Scientist: The site on this PD(D/E)XK endonuclease domain-containing protein from Bacillales mixes greasy helical surface with charged side chains and polar loops. How does a helical minibinder cover the grease without burying polar groups unpaired?

The target is MPKIIPSPKKSGEFAEYLVFLELSLKGHILKFPKVNQPGYDLKILNKNLKIEIKHIQYTADSSKDSFKLSKLQVNKNAFDFLILVISDCTLNTISNISYYIFSQAEILTIKNHSGRSREYTYNLKQDGLSLSGELLDPYHNKWNKI

The starting binder is SFKDNAKGFSKDELEEVIEQTKEVIKFADEYIEEIEKKSKKSSGEKREKNKARIKRLKKIKKALEKRVKDLKELKKEQ

Predicted structure:
């Protein structure tokens, strides 16, 4: 049973289930992968599309919010779309959940930190709601892209 | 239609989708219950946002329950 404020270890599973619900409402037929390290979190069976899901959970004390994206996933084209789930849990209640949809190409155009790391890092700023300096509004609820 | 989109899946694929969809329905029930508990302790805008979330989750859950029924019918036709 997922907690209303998931722990860091389980916040990804919570987001995956939420995205499953939203995509199902849109008429998609979905499956969680069974193989180890498939490079995506959900597959849309009827369109053969692979979805990567990232979750940022806001708390009252968080001064930094970021997620990482594997360079290997990108190099292997392991996913077609990335969905960023942002949940506001600042007062021990989930007061808002929002969704931002990117194609792989779109998420890669957004400035990130990579250096020698095996991962791209994306920093979310709640003030103005931007991802590494890019406003998120153009990606908000863009479910029709999928 | 949903059934048209699911035609061509094997019996095993239909079984897997049915089982995973049932798991997500159970999650939706548990999530609704948790939000209801928190909503009793909240007021104003937070309470109204929680009520709206519950309403949306119940709508999605109902759609998924119908989907499970449709998938079971398709599985029998295999």
């Amino acid at each position: 049973m997922p907690k209303i404020i998931p722990s860091p270890k389980k916040s990804g599973e919570f987001a995956e289930y939420l995205v499953f619900l939203e995509l199902s409402l849109k008429g998609h037929i979905l499956k969680f992968p069974k193989v180890n390290q498939p490079g995506y979190d959900l597959k849309i069976l009827n369109k053969n599309l692979k979805i990567e899901i990232k979750h940022i959970q806001y708390t009252a004390d968080s001064s930094k919010d970021s997620f990482k994206l594997s360079k290997l996933q990108v190099n292997k084209n392991a996913f077609d779309f990335l969905i960023l789930v942002i949940s506001d849990c600042t007062l021990n209640t989930i007061s808002n959940i929002s969704y931002y949809i990117f194609s792989q190409a779109e998420i890669l155009t957004i400035k990130n930190h990579s250096g020698r790391s095996r991962e791209y890092t994306y920093n979310l700023k709640q003030d103005g709601l931007s991802l590494s300096g890019e406003l998120l509004d153009p990606y908000h609820n863009k479910w029709n892209k999928i | 239609s949903f059934k048209d989109n699911a035609k061509g899946f094997s019996k095993d694929e239909l079984e897997e989708v049915i089982e995973q969809t049932k798991e997500v329905i159970k999650f939706a029930d548990e999530y609704i219950e948790e939000i209801e508990k928190k909503s009793k302790k909240s007021s104003g805008e937070k309470r109204e946002k929680n009520k709206a979330r519950i309403k949306r989750l119940k709508k999605i859950k109902k759609a998924l329950e119908k989907r499970v029924k449709d998938l079971k019918e398709l599985k029998k036709e295999q």

Colleague: All structures and binding changes here come from computer prediction, with nothing measured at the bench. Initially, the binder's second helix lies across target Phe14, Leu18, Leu21 and Phe32, with the first and third helices alongside.

Scientist: Does the binder lose affinity with asparagine 5 to isoleucine, glutamine 20 to isoleucine and lysine 38 to phenylalanine?

Colleague: Yes, predicted affinity is lost. First-helix Ile5 adds contact with target Ile29, but second-helix Ile20 cannot make glutamine's hydrogen bond to the target's Phe32 backbone, and Phe38 finds no lasting partner. That missing bond may matter, though the mutations come together.

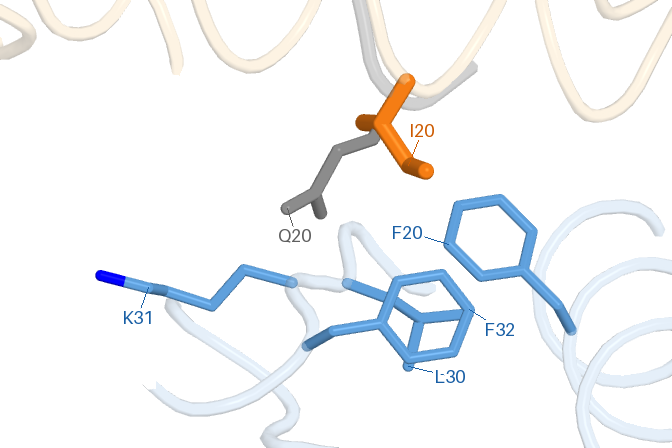
Glutamine 20 to isoleucine near target Phe20, Lys31 and Phe32, with the old side chain gray, the new orange and the target blue. Here and below, any dashes link polar atoms that lie close in one sampled model; the text counts only contacts that most of the models share.

Scientist: So if I introduce lysine 38 to glutamate alone, does binding go down?

Colleague: No, predicted binding goes up, and this becomes the working design. Lysine only grazes the target, whereas glutamate rests against its loop residue Thr93. Binder Tyr31 and Asn50 also gain hydrogen bonds to the target's Ile94 backbone and Ser95, suggesting a better fit along that loop.

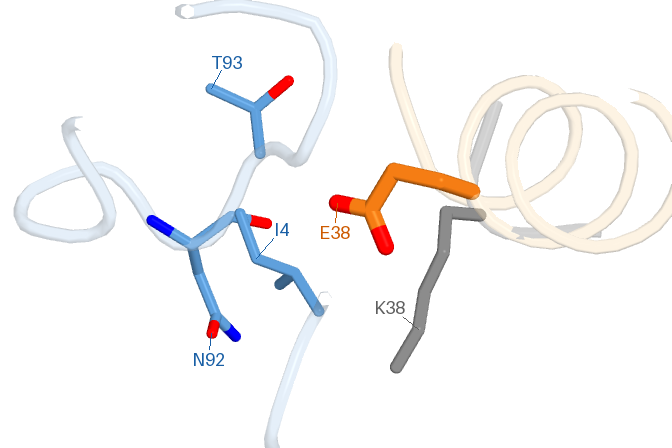
Lysine 38 to glutamate near target Ile4, Asn92 and Thr93.

Scientist: Could glutamate 16 to tryptophan, in the second helix, give a tighter hold?

Colleague: No, the modelled hold is looser. The ring reaches target Phe32 and Pro33 but gives up the salt bridge to Lys31, and binder Tyr31 loses target Ile94. Extra surface apparently cannot repay those losses.

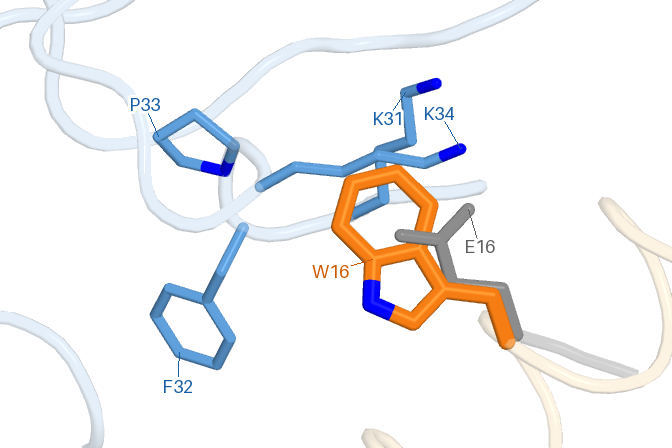
Glutamate 16 to tryptophan near target Lys31, Phe32, Pro33 and Lys34.

Scientist: Does the glutamine 20 to lysine variant lose affinity?

Colleague: Yes, predicted affinity falls sharply. Lysine still touches target Phe32 but loses the backbone hydrogen bond and the contact with target Lys31, whose like charge may repel it.

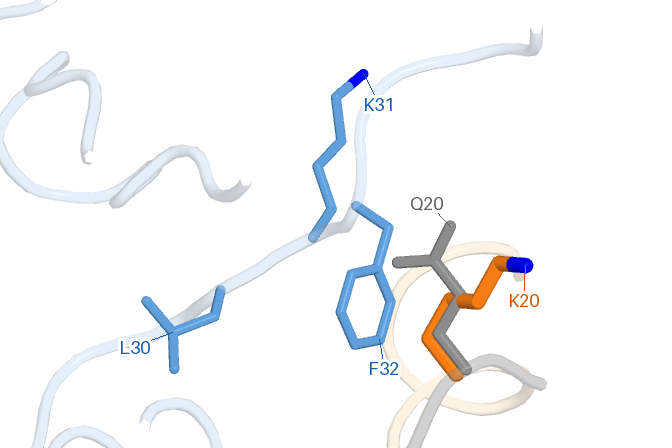
Glutamine 20 to lysine near target Leu30, Lys31 and Phe32.

Scientist: If I introduce phenylalanine 27 to methionine, tyrosine 31 to phenylalanine and isoleucine 35 to glutamate, does binding go down?

Colleague: Yes, predicted binding drops steeply, and no reliable arrangement of the complex emerges. The original second-helix residues cover target Phe14, Tyr17, Leu18, Leu21 and Ile94. Removing a ring and a hydroxyl while adding charge plausibly disrupts this greasy patch, but no new contacts can be read.

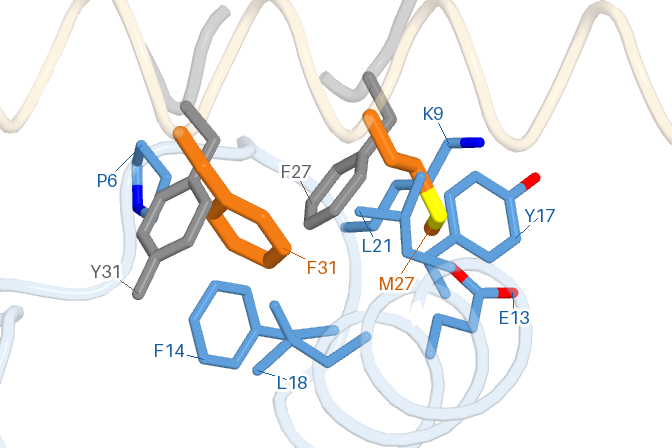
Phenylalanine 27 to methionine and tyrosine 31 to phenylalanine, overlaid on the earlier pose near target Phe14, Tyr17, Leu18 and Leu21.

Scientist: Could glutamate 30 to lysine tighten the hold?

Colleague: No, the predicted hold stays similar, so the working design keeps glutamate. This second-helix position goes from no stable contact to touching target Met1, and seems tolerant of either charge.

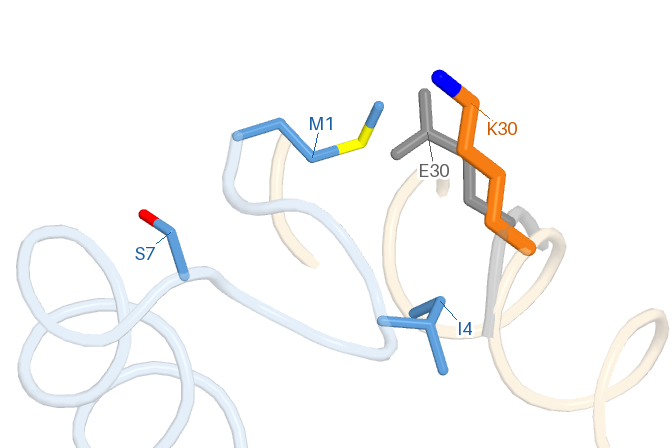
Glutamate 30 to lysine near target Met1, Ile4 and Ser7.

Scientist: Is affinity lost with asparagine 5 to serine, valine 17 to leucine and arginine 53 to phenylalanine?

Colleague: No, computed affinity rises, and all three carry forward. Second-helix Leu17 packs against target Leu45 and third-helix Phe53 against Ser95, where their predecessors merely brush past. Ser5 gives up target Asn46. Better nonpolar packing may explain the gain, but the credit cannot be divided.

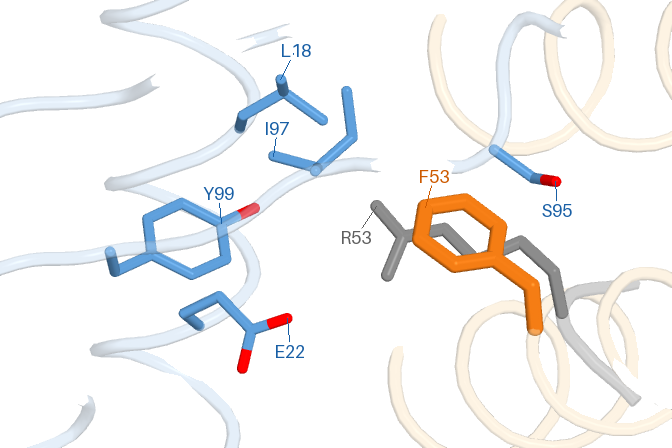
Arginine 53 to phenylalanine near target Leu18, Glu22, Ser95 and Ile97.

Scientist: With phenylalanine 9 to leucine, glutamate 30 to isoleucine and leucine 64 to phenylalanine, does binding go down?

Colleague: Yes, predicted binding drops a long way. Third-helix Phe64 presses on target Phe20, Leu21, Ser24 and Leu25, which leucine hardly reaches, but the binder shifts. Leu9, in a loop, largely lets go of target Ile29 and Leu45, and position 30 loses target Ile4. The new ring may be a wedge.

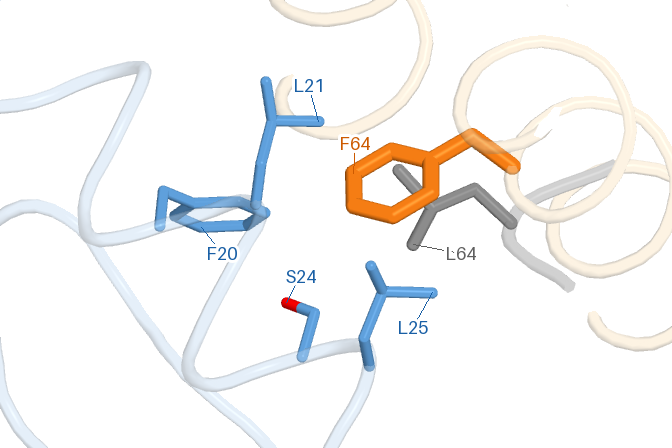
Leucine 64 to phenylalanine near target Phe20, Leu21, Ser24 and Leu25.

Scientist: Could tyrosine 31 to phenylalanine, arginine 56 to glutamate and glutamate 65 to lysine tighten the hold?

Colleague: No, the modelled hold is much looser. Binder Phe31 lacks the hydroxyl that bonds to the target's Ile94 backbone. In the third helix, Glu56 forfeits arginine's salt bridge to target Glu22, while position 65 stays clear of the target. Both lost pairings could contribute.

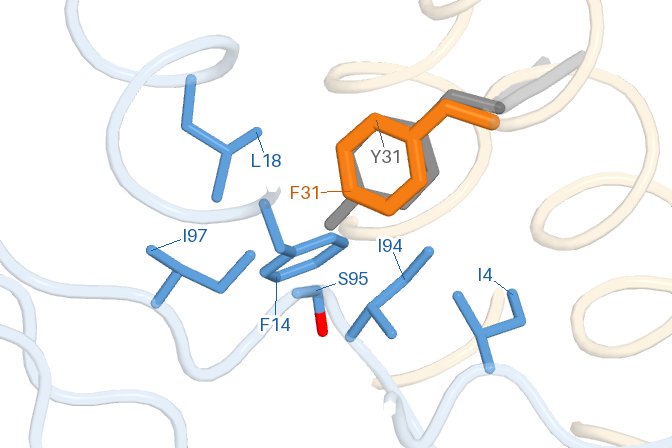
Tyrosine 31 to phenylalanine near target Ile4, Phe14, Leu18 and Ile94.

Scientist: Does a variant with glutamine 20 to tyrosine, lysine 26 to tyrosine and arginine 67 to histidine lose affinity?

Colleague: Yes, much of the predicted affinity goes, and the binder moves. Tyr20 still bonds to the target's Phe32 backbone but loses glutamine's bond to Leu30. Second-helix Tyr26 leaves target Met1. Third-helix His67, perhaps too short, loses arginine's bonds to the target's Ser24 and His28 backbone.

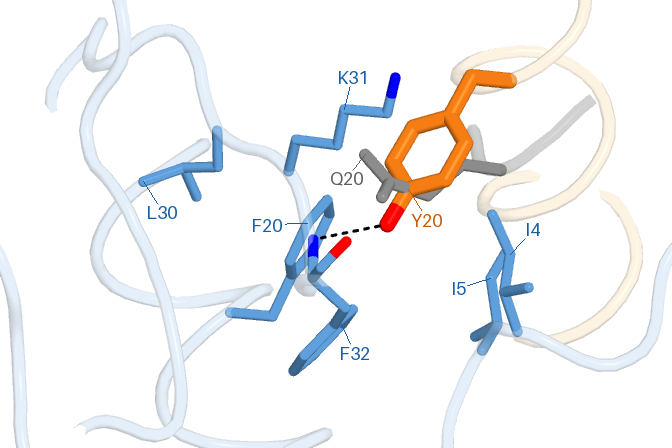
Glutamine 20 to tyrosine near target Ile5, Phe20, Leu30, Lys31 and Phe32.

Scientist: So if I introduce only tyrosine 31 to phenylalanine, does binding go down?

Colleague: Yes, it is expected to drop. The ring still covers target Phe14, Leu18 and Ile94, but the Ile94 backbone bond disappears, as do nearby bonds from binder Glu38 and Asn50. The hydroxyl seems to help secure that loop. The loss is smaller than with the mutations at 56 and 65 added, so those probably cost something too.

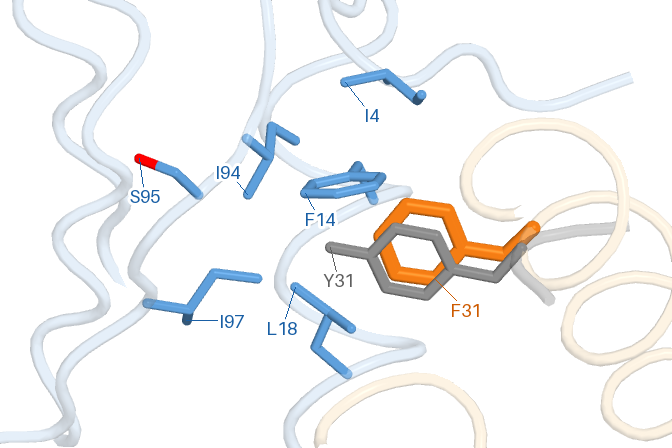
Tyrosine 31 to phenylalanine near target Phe14, Leu18, Ile94 and Ser95.

Scientist: Could glutamate 38 to glycine give a tighter hold?

Colleague: No, a far looser one is predicted. In the working design, glutamate hydrogen-bonds to target Thr93 and the Ile94 backbone. Glycine does neither, and binder Tyr31 loses its bond too. Glycine may also destabilize the helix.

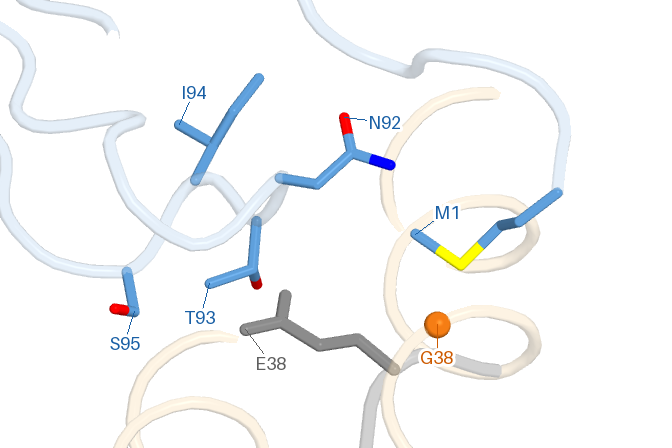
Glutamate 38 to glycine near target Asn92, Thr93, Ile94 and Ser95.

Scientist: Is affinity lost with serine 5 to glutamine, asparagine 50 to aspartate and isoleucine 60 to glycine?

Colleague: No, predicted affinity improves, making this the working design. The longer Gln5 packs on target Ile29 and hydrogen-bonds to Asn46. Third-helix Asp50 bonds to target Thr93 as well as Ser95, both hydroxyl donors suited to a carboxylate. Gly60, on the same helix, surrenders most contact with target Leu21 and Leu25, and whether that helps or is merely tolerated is unclear.

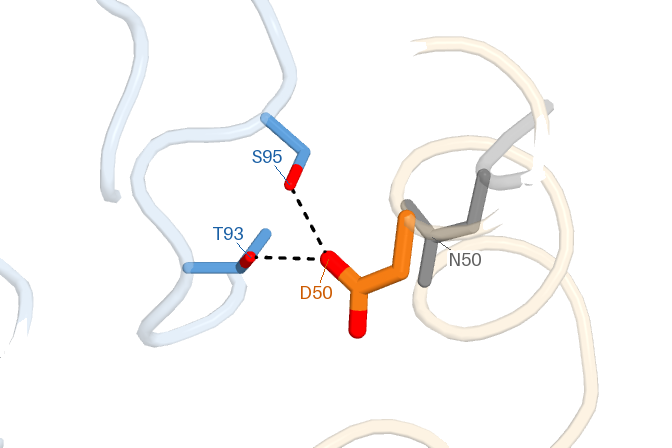
Asparagine 50 to aspartate near target Thr93 and Ser95.

Scientist: If I introduce valine 24 to aspartate, does binding go down?

Colleague: Yes, computed binding drops heavily. This second-helix valine nestles among target Tyr17, Phe20 and Phe32, and aspartate retains only Phe20. Stripping water from a charge among aromatic rings is probably costly.

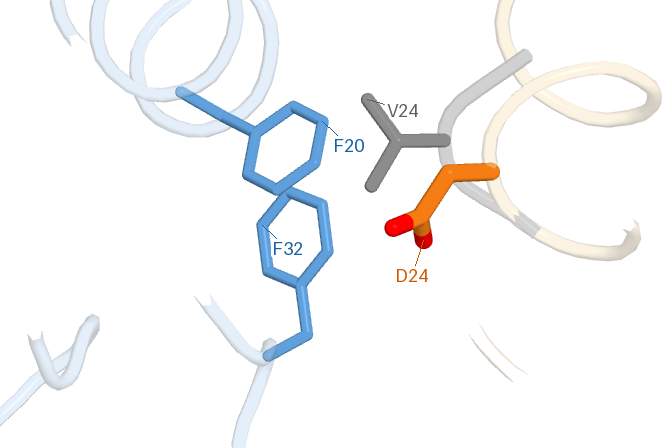
Valine 24 to aspartate near target Phe20 and Phe32, with the old binder overlaid on the new pose.

Scientist: Could glutamine 5 to phenylalanine, valine 24 to phenylalanine and glycine 60 to valine tighten the hold?

Colleague: No, the predicted hold loosens. All three add packing: Phe5 on target Leu45, Phe24 on Leu21, and Val60 on Leu21 and Leu25. But the bond to target Asn46 goes, and binder Phe9 and Leu17 lose target Ile29 and Leu45 respectively. The bulk may displace existing contacts.

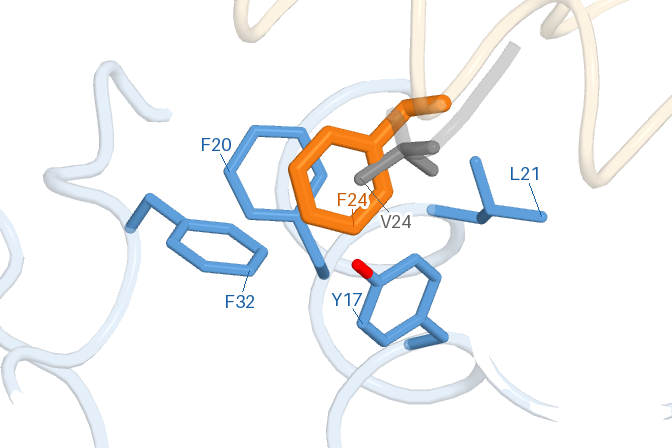
Valine 24 to phenylalanine near target Tyr17, Phe20, Leu21 and Phe32.

Scientist: Does the lysine 49 to valine variant lose affinity?

Colleague: No, predicted affinity is preserved, and lysine stays. Either side chain lies against target Ser95 and Asn96 from the third helix, so the charge seems dispensable.

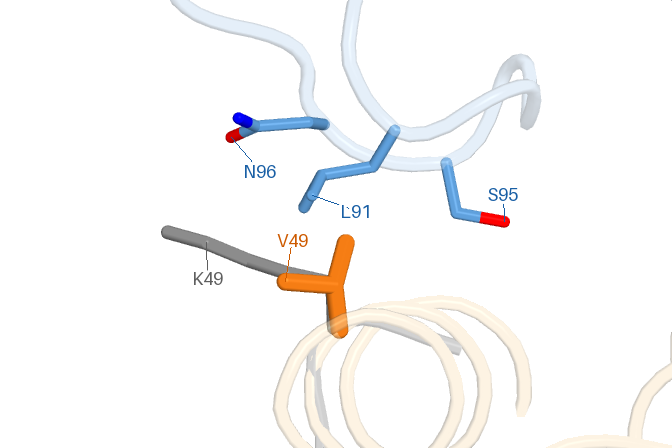
Lysine 49 to valine near target Leu91, Ser95 and Asn96.

Scientist: Which design comes out best?

Colleague: The one from the round introducing Asp50, which also carries Gln5, Leu17, Glu38, Phe53 and Gly60. Its interface is confidently modelled, and its predicted binding far exceeds the starting binder's.

Its sequence is SFKDQAKGFSKDELEELIEQTKEVIKFADEYIEEIEKESKKSSGEKREKDKAFIKRLKKGKKALEKRVKDLKELKKEQ

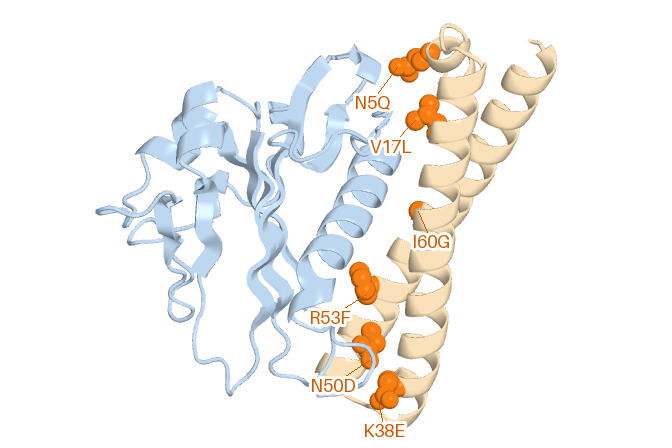
The final complex, with the target pale blue, the binder pale orange and side chains differing from the start as orange spheres.

Scientist: So what does this target want from a binder?

Colleague: The predictions favor a nonpolar center: compact Val24 among the target's aromatics, Phe27 and Tyr31 over target Phe14, and Phe9, Leu17 and Phe53 around them. They favor polar partners too: Gln20 and Arg67 for the target's backbone, Glu16 for target Lys31, Arg56 for Glu22, Gln5 for Asn46, and Asp50 for Thr93 and Ser95. Several of these are tested only in groups. Single mutations support Glu38 and the Tyr31 hydroxyl, although their hydrogen bonds do not persist in the final model. Binder positions 30 and 49 appear forgiving. The predictions disfavor aspartate at 24, lysine at 20, glycine at 38, and bulk bought at the price of a salt bridge or hydrogen bond.